The target is translation initiation factor 1A.

Target sequence: MEEIRVKLPEGEEVFGVVEQMLGCRKMYVKCSDGVRRLCRVPGRYARKIWVKPGDVVIVKPWEIQKDRGDVIFKYTAAQIDWLKRKGYLKFEEI

Starting minibinder sequence: SQELVQKRFMKEVEDFVDDLDDMVAAGELSEEQAEEGRRFARRAAAAVNRPAEELLGLIDLLWQVGDRFDRLAAANQ

Modelled complex:
């Protein structure tokens, strides 16, 4: 069995596509629930996720302010292809 | 809720300081420049018991100040 394992959003987490970098690990992300969020990669530099416009990520929306979120995972191209084949991502959502 | 906002606020203060430390380690900020940011962070942390609405505004200020340090660090490269 050569099935790859691809992390999926859990609970309130959503998919997102990075639209615009704003500096200081901040970016606008268009999320799969239709919300455009001001997001940030949390944590220390050594553990930071490096993103650029077009990258596909997992976002955890803030409980206290739903138009903000944390970027907690970045997908590789192979994982994006898998997500598309399995129907988790639509072309228009990317 | 007040507690959830306080928790997020303190997380944002900690992330702000972590970013300064990372910039110093990368040679992008001097220790003197980073200490200015740390003093700001300490003053922000001291406000943690302010009402949630004020803490949300302070998160925005933390992000704005952090952006200025990010630009300064980039200019040093």
């Amino acid at each position: 069995m050569e099935e790859i394992r691809v992390k999926l959003p859990e609970g309130e987490e959503v998919f997102g596509v990075v639209e615009q970098m704003l500096g200081c690990r901040k970016m606008y992300v268009k999320c799969s629930d239709g919300v455009r969020r001001l997001c940030r990669v949390p944590g220390r530099y050594a553990r930071k996720i490096w993103v650029k416009p077009g990258d596909v990520v997992i976002v955890k929306p803030w409980e206290i302010q739903k138009d903000r979120g944390d970027v907690i995972f970045k997908y590789t191209a192979a994982q994006i292809d898998w997500l598309k084949r399995k129907g988790y991502l639509k072309f228009e959502e990317i | 809720s007040q507690e959830l906002v306080q928790k997020r606020f303190m997380k944002e203060v900690e992330d702000f300081v972590d970013d300064l430390d990372d910039m110093v380690a990368a040679g992008e900020l001097s220790e003197e420049q980073a200490e200015e940011g740390r003093r700001f962070a300490r003053r922000a942390a001291a406000a943690v018991n302010r009402p949630a609405e004020e803490l949300l505004g302070l998160i925005d200020l933390l992000w704005q100040v952090g952006d200025r340090f990010d630009r300064l660090a980039a200019a040093n490269q």

All structures and binding effects described here are computed predictions that experiments would have to confirm.

Round 1 combined E12D and D22S in the binder, and the variant ranked lower than the starting design. Glu12, in helix 1, had rested against target Trp62; the shorter Asp gave this up and formed a salt bridge with target Arg40. Asp22 had lacked a stable partner, and Ser only grazed target Arg47. The new salt bridge may not have repaid the lost aromatic contact.

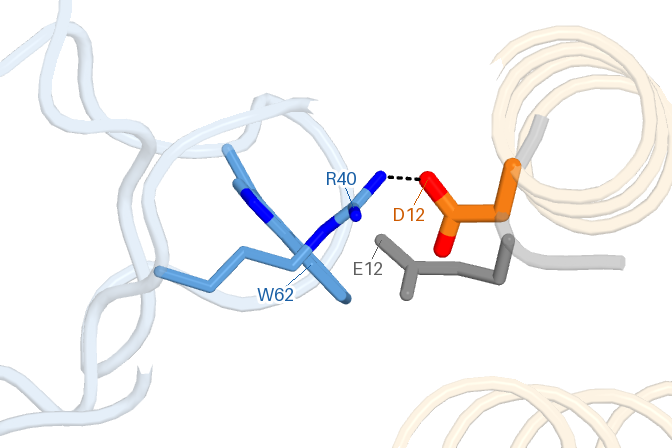
E12D beside target Arg40 and Trp62, with the old side chain gray, the new one orange and target residues blue. Each close-up shows one of several predicted models, with close polar atoms joined by dashes; the description keeps to bonds found in a majority of the models.

Round 2 tried E12F with D60E and gave a predicted loss. Binder Glu12 had lain against target Trp62, and Asp60 in helix 3 had paired with target Arg68. The variant could not be placed reliably on the target, so its contacts offered no explanation.

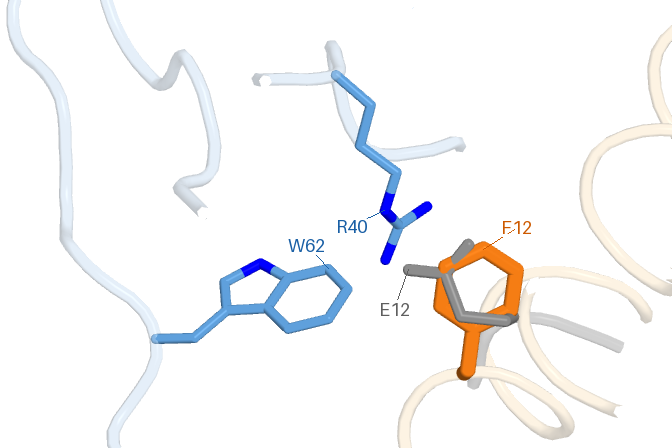
E12F with target Arg40 and Trp62.

In round 3, L4V, D60E and W63V together ranked far lower, again without a dependable pose. Binder Leu4 had only skimmed the target, but Trp63 in helix 3 had spread across target Lys26, Leu38, Arg40 and Trp62. Valine cannot cover the surface that an indole ring does, making W63V the likeliest cause.

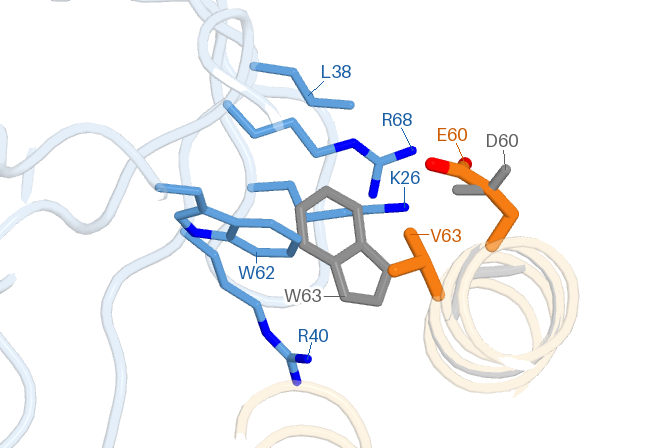
W63V and D60E, overlaid on the earlier pose, with target Lys26, Leu38, Arg40, Trp62 and Arg68.

Round 4 made the single substitution D19L, and the modelled interaction got stronger. Asp19, in binder helix 1, had formed salt bridges with target Arg25 and Arg40. Leu instead nestled against target Arg25 and Gly43, while binder Asp15 took over the pairing with Arg40 and binder Lys11 paired with target Asp70. An arginine's hydrocarbon stem and an exposed glycine can both accommodate a nonpolar neighbour, which probably suited leucine. This variant became the working design.

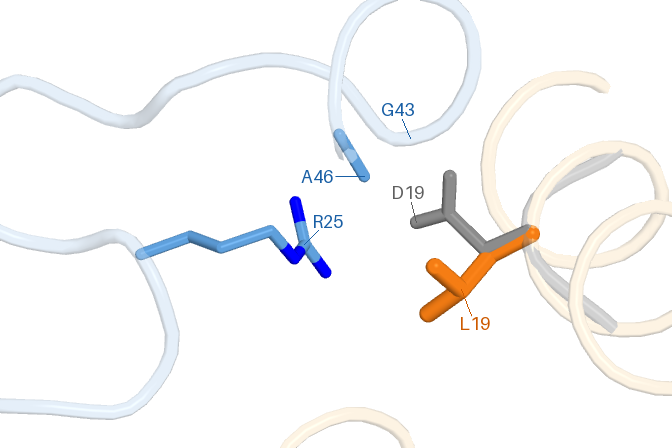
D19L with target Arg25, Gly43 and Ala46, the old binder overlaid on the new pose.

Round 5 introduced L4F, K11Y and D67N, and the variant was predicted to bind more weakly. Binder position 4 remained peripheral. Tyr11 leaned on target Arg44 but lost lysine's salt bridge to target Asp70. In helix 3, Asn67 kept contact with target Cys24 but offered target Lys26 a hydrogen bond in place of a salt bridge. Giving up these charge pairs plausibly outweighed the new packing.

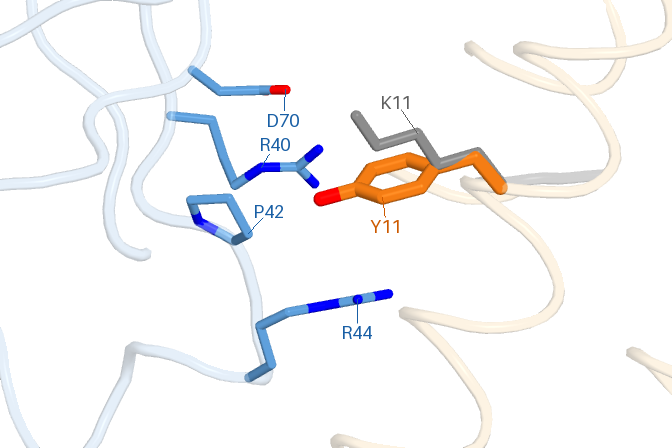
K11Y with target Arg40, Pro42, Arg44 and Asp70.

Round 6 paired R8Q with D70E for a predicted gain, and both entered the working design. Gln8, in binder helix 1, preserved arginine's contacts with target Trp62 and Ile64. It lost a salt bridge to target Asp70 but also removed a positive charge from beside target Arg40, which may have been the benefit. Binder Glu70, like the Asp before it, touched target Cys24 and paired with Arg25.

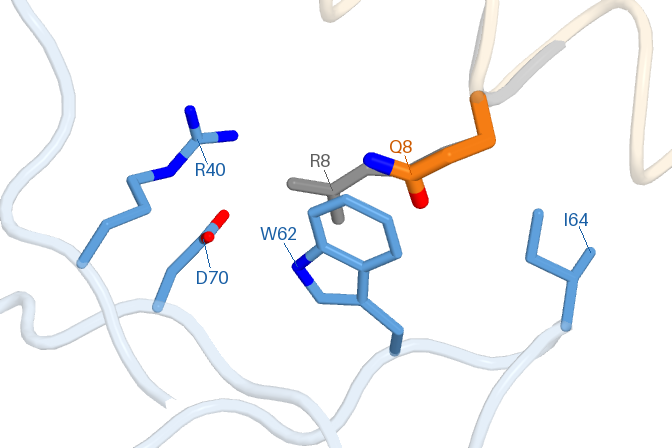
R8Q with target Arg40, Trp62, Ile64 and Asp70.

The D15W and I59F substitutions of round 7 were predicted to be severely damaging. Binder Asp15 had paired with target Arg40 and hydrogen-bonded to the Gly43 backbone. Trp lost both interactions, instead covering target Arg40, Pro42 and Gly43 and bonding to the Val41 backbone. In helix 3, Phe59 extended isoleucine's contact with target Trp62 to include Ile64. Despite the added contacts, either ring may have been too bulky for its site.

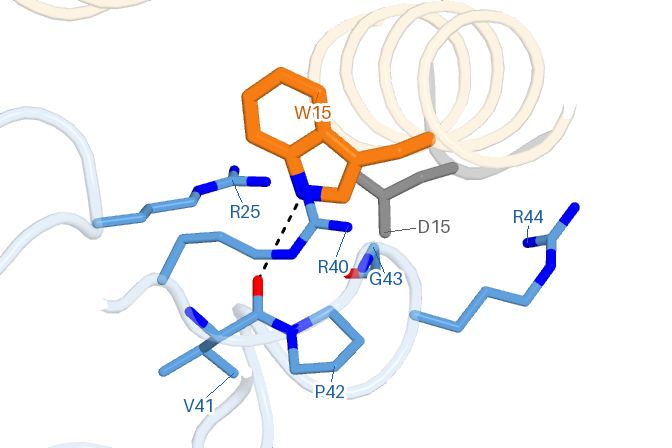
D15W with target Arg25, Arg40, Val41, Pro42, Gly43 and Arg44.

With D67E and E70D in round 8, the modelled interaction got weaker. Binder Glu67 reproduced aspartate's contacts with target Cys24 and Lys26. Binder Asp70 still touched Cys24 but lost the salt bridge to target Arg25, a possible cost of changing both side-chain lengths together.

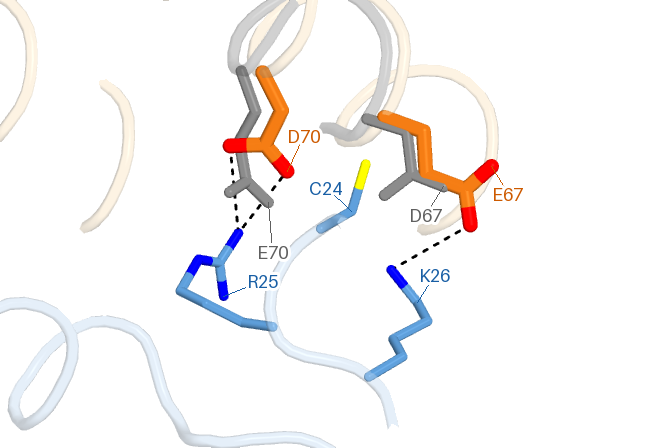
D67E and E70D with target Cys24, Arg25 and Lys26.

Round 9 brought D22N and Q33E, which ranked higher and were both carried forward. Binder Asp22 had by now formed a salt bridge with target Arg47. Asn replaced it with hydrogen bonds to the backbone of target Gly43, Arg44 and Ala46. An amide can donate hydrogen bonds as well as accept them, which probably suited this exposed backbone. Binder position 33, in helix 2, had no lasting target contact in either form, although its new charge could have acted at a distance.

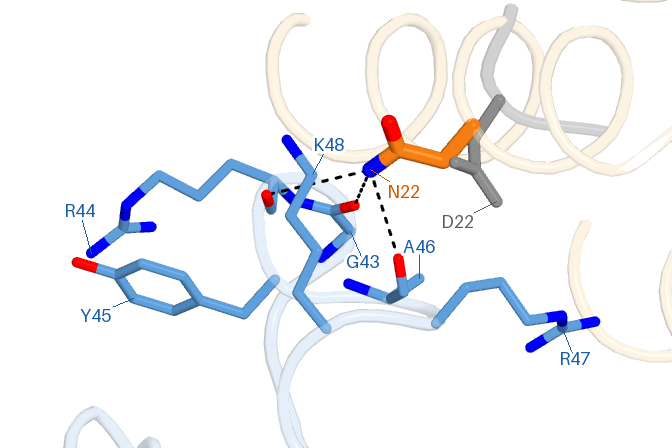
D22N with the target stretch from Gly43 to Lys48.

Round 10 tested D15P and L56I, and the result was a large predicted loss. Binder Asp15 had paired with target Arg40 and Arg44 and touched Pro42, whereas proline merely brushed Gly43. Binder Asn22 also lost its bond to Gly43, while position 56 stayed marginal. Proline lacks a backbone NH and probably distorted helix 1.

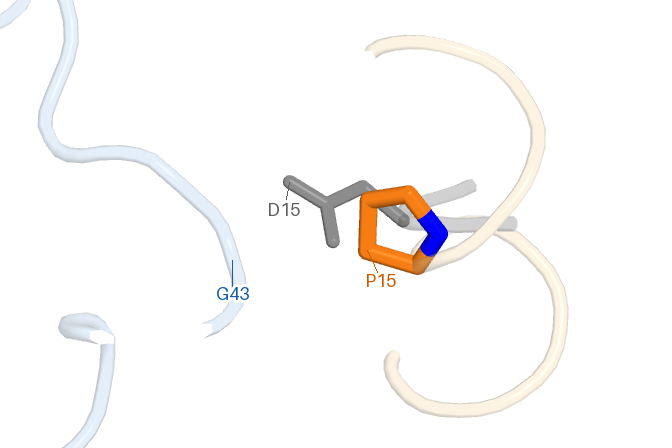
D15P with target Gly43, the old binder overlaid on the new pose.

Round 11 changed helix 3 through D60E, G66S and E70D, a combination predicted to be advantageous that became the working design. Binder Glu60 kept the salt bridge to target Arg68, which binder Trp63 now also touched. Ser66 came lightly against target Arg25 and Arg40, where glycine had made no stable contact. Binder Asp70 retained salt bridges to target Arg25 and Arg47. No substitution could be credited alone, but D60E and E70D were evidently acceptable here, shifting suspicion for the losses in rounds 2, 3 and 8 toward their companions or the surrounding sequence.

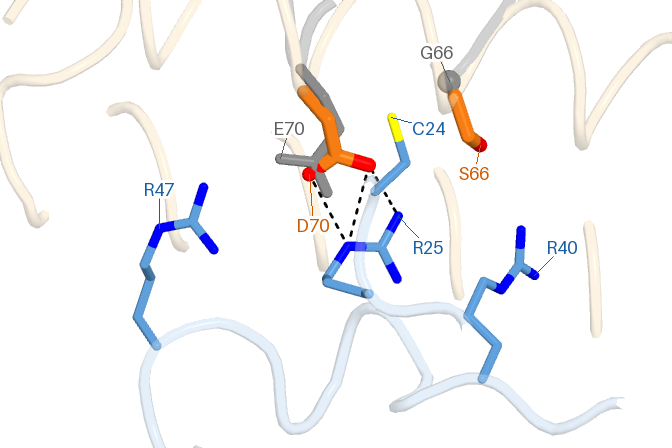
E70D and G66S with target Cys24, Arg25, Arg40 and Arg47.

In round 12, D15S and D18N were predicted to be tolerated, with no clear change, and were not kept. Binder Ser15 exchanged a salt bridge with target Arg44 for a hydrogen bond to the Gly43 backbone, and removed a negative charge near target Asp70. Binder Asn18 kept contact with Arg44 and added Gly43. These effects may have cancelled.

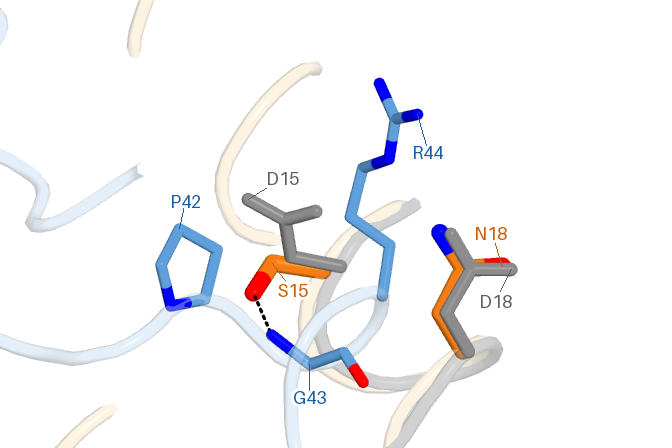
D15S and D18N with target Pro42, Gly43 and Arg44.

Round 13 combined L4H, L56Y and E60W, and the modelled interaction got much weaker. Binder His4 remained at the fringe, and Tyr56 made firmer contact with target Ile64 than leucine had. Trp60, however, lost the salt bridge to target Arg68 and found no replacement partner. The pairing of binder Lys7 with target Glu63 also disappeared. These lost charge pairs were a likely source of the decline.

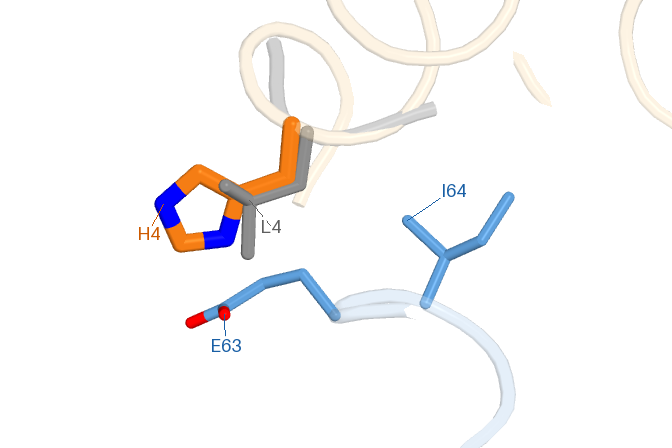
L4H with target Glu63 and Ile64.

Round 14 made only V5I, which ranked about level and was not adopted. Both side chains, near the start of binder helix 1, rested on target Ile64. The extra carbon apparently added little to a contact that valine already supplied.

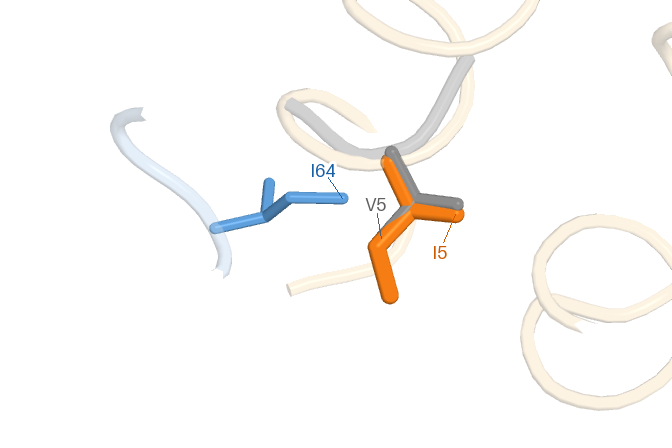
V5I with target Ile64.

D15E and D18N, in round 15, left predicted binding essentially unchanged, so the working design stood. Binder Glu15 kept the salt bridge to target Arg44, touched Pro42 and bonded to the backbone of Gly43 and Arg44. Binder Asn18 again met Gly43 and Arg44. Possibly offsetting these additions, binder Asn22 lost its bond to target Ala46 and binder Trp63 its contact with target Arg68.

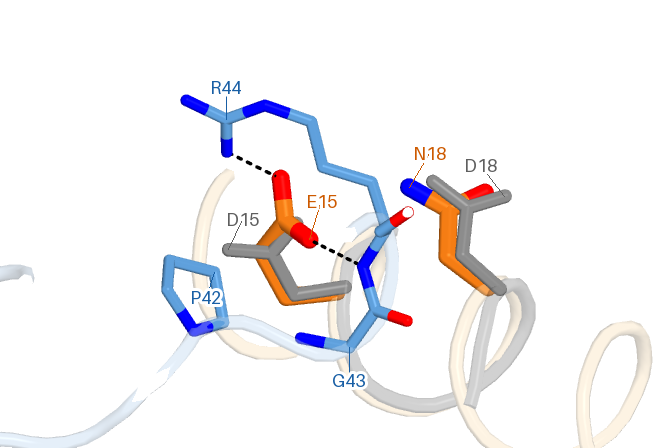
D15E and D18N with target Pro42, Gly43 and Arg44.

Round 16 tried D18E with I59M and ranked lower. Binder Glu18 lay against target Arg44 just as Asp had, but Met59 only skimmed target Trp62 and Ile64, where isoleucine had sat firmly on Trp62. Binder Asp15 gained contacts, while Asn22 lost its bond to target Ala46. The flexible methionine may have fitted the aromatic surface less well than a compact, branched side chain.

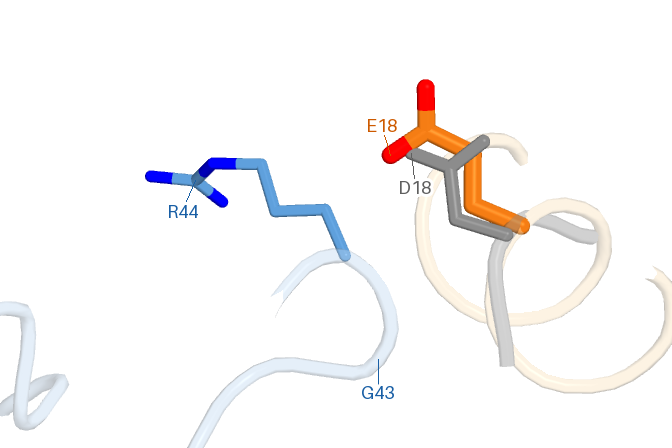
D18E with target Gly43 and Arg44.

Round 17 joined Q8R with E12P and produced a large predicted loss, with no trustworthy pose. Binder Gln8 had contacted target Trp62 and Ile64, while Glu12 had touched Trp62 and paired with target Arg40. Since earlier designs had docked with Arg8, a proline disrupting helix 1 was the more probable cause.

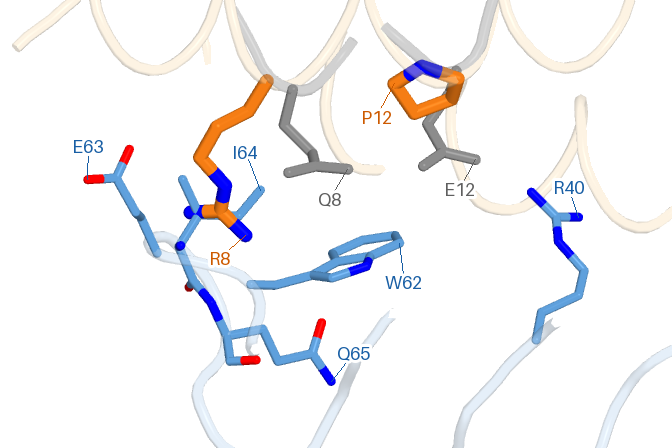
E12P and Q8R, overlaid on the earlier pose, with target Arg40, Trp62, Glu63, Ile64 and Gln65.

The best design overall was that of round 11, which ranked far higher than the start and had a confidently predicted interface. It carried R8Q, D19L, D22N, Q33E, D60E and G66S, with binder position 70 back at its original Asp.

Final sequence: SQELVQKQFMKEVEDFVDLLDNMVAAGELSEEEAEEGRRFARRAAAAVNRPAEELLGLIELLWQVSDRFDRLAAANQ

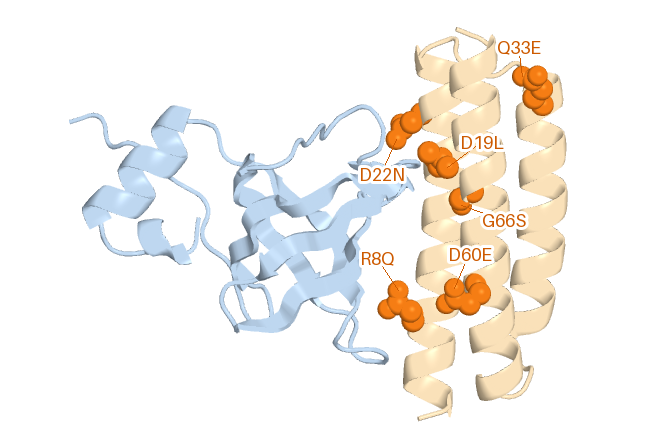
The final complex, with the target pale blue, the binder pale orange and side chains that differ from the start as orange spheres.

The predictions favor a binder that covers target Trp62, Ile64 and Leu38 with helices 1 and 3. That means a broad aromatic Trp at binder position 63, Ile at 59, Val or Ile at 5, and the side-chain stems of Gln8 and Glu12. Beside target Arg25 and Gly43 they favor nonpolar Leu19, the only gain traced to a single substitution, with the amide of Asn22 bonding to the nearby target backbone.

Around this core, the target's positive charges appear best met by acids: binder Glu12 for Arg40, Glu28 for Arg47, Glu60 for Arg68, Asp67 for Lys26, and Asp70 for Arg25 and Arg47. Binder Lys7 and Lys11 complement target Glu63 and Asp70. At binder position 15, Asp, Ser and Glu all appeared in comparably ranked designs, suggesting that a modest polar side chain suffices.

Although these changes were tested only in combinations, the predictions argue against proline within helix 1, shrinking Trp63, replacing Glu12 or Ile59, and putting bulky aromatics in place of the charged residues at binder positions 11, 15 and 60.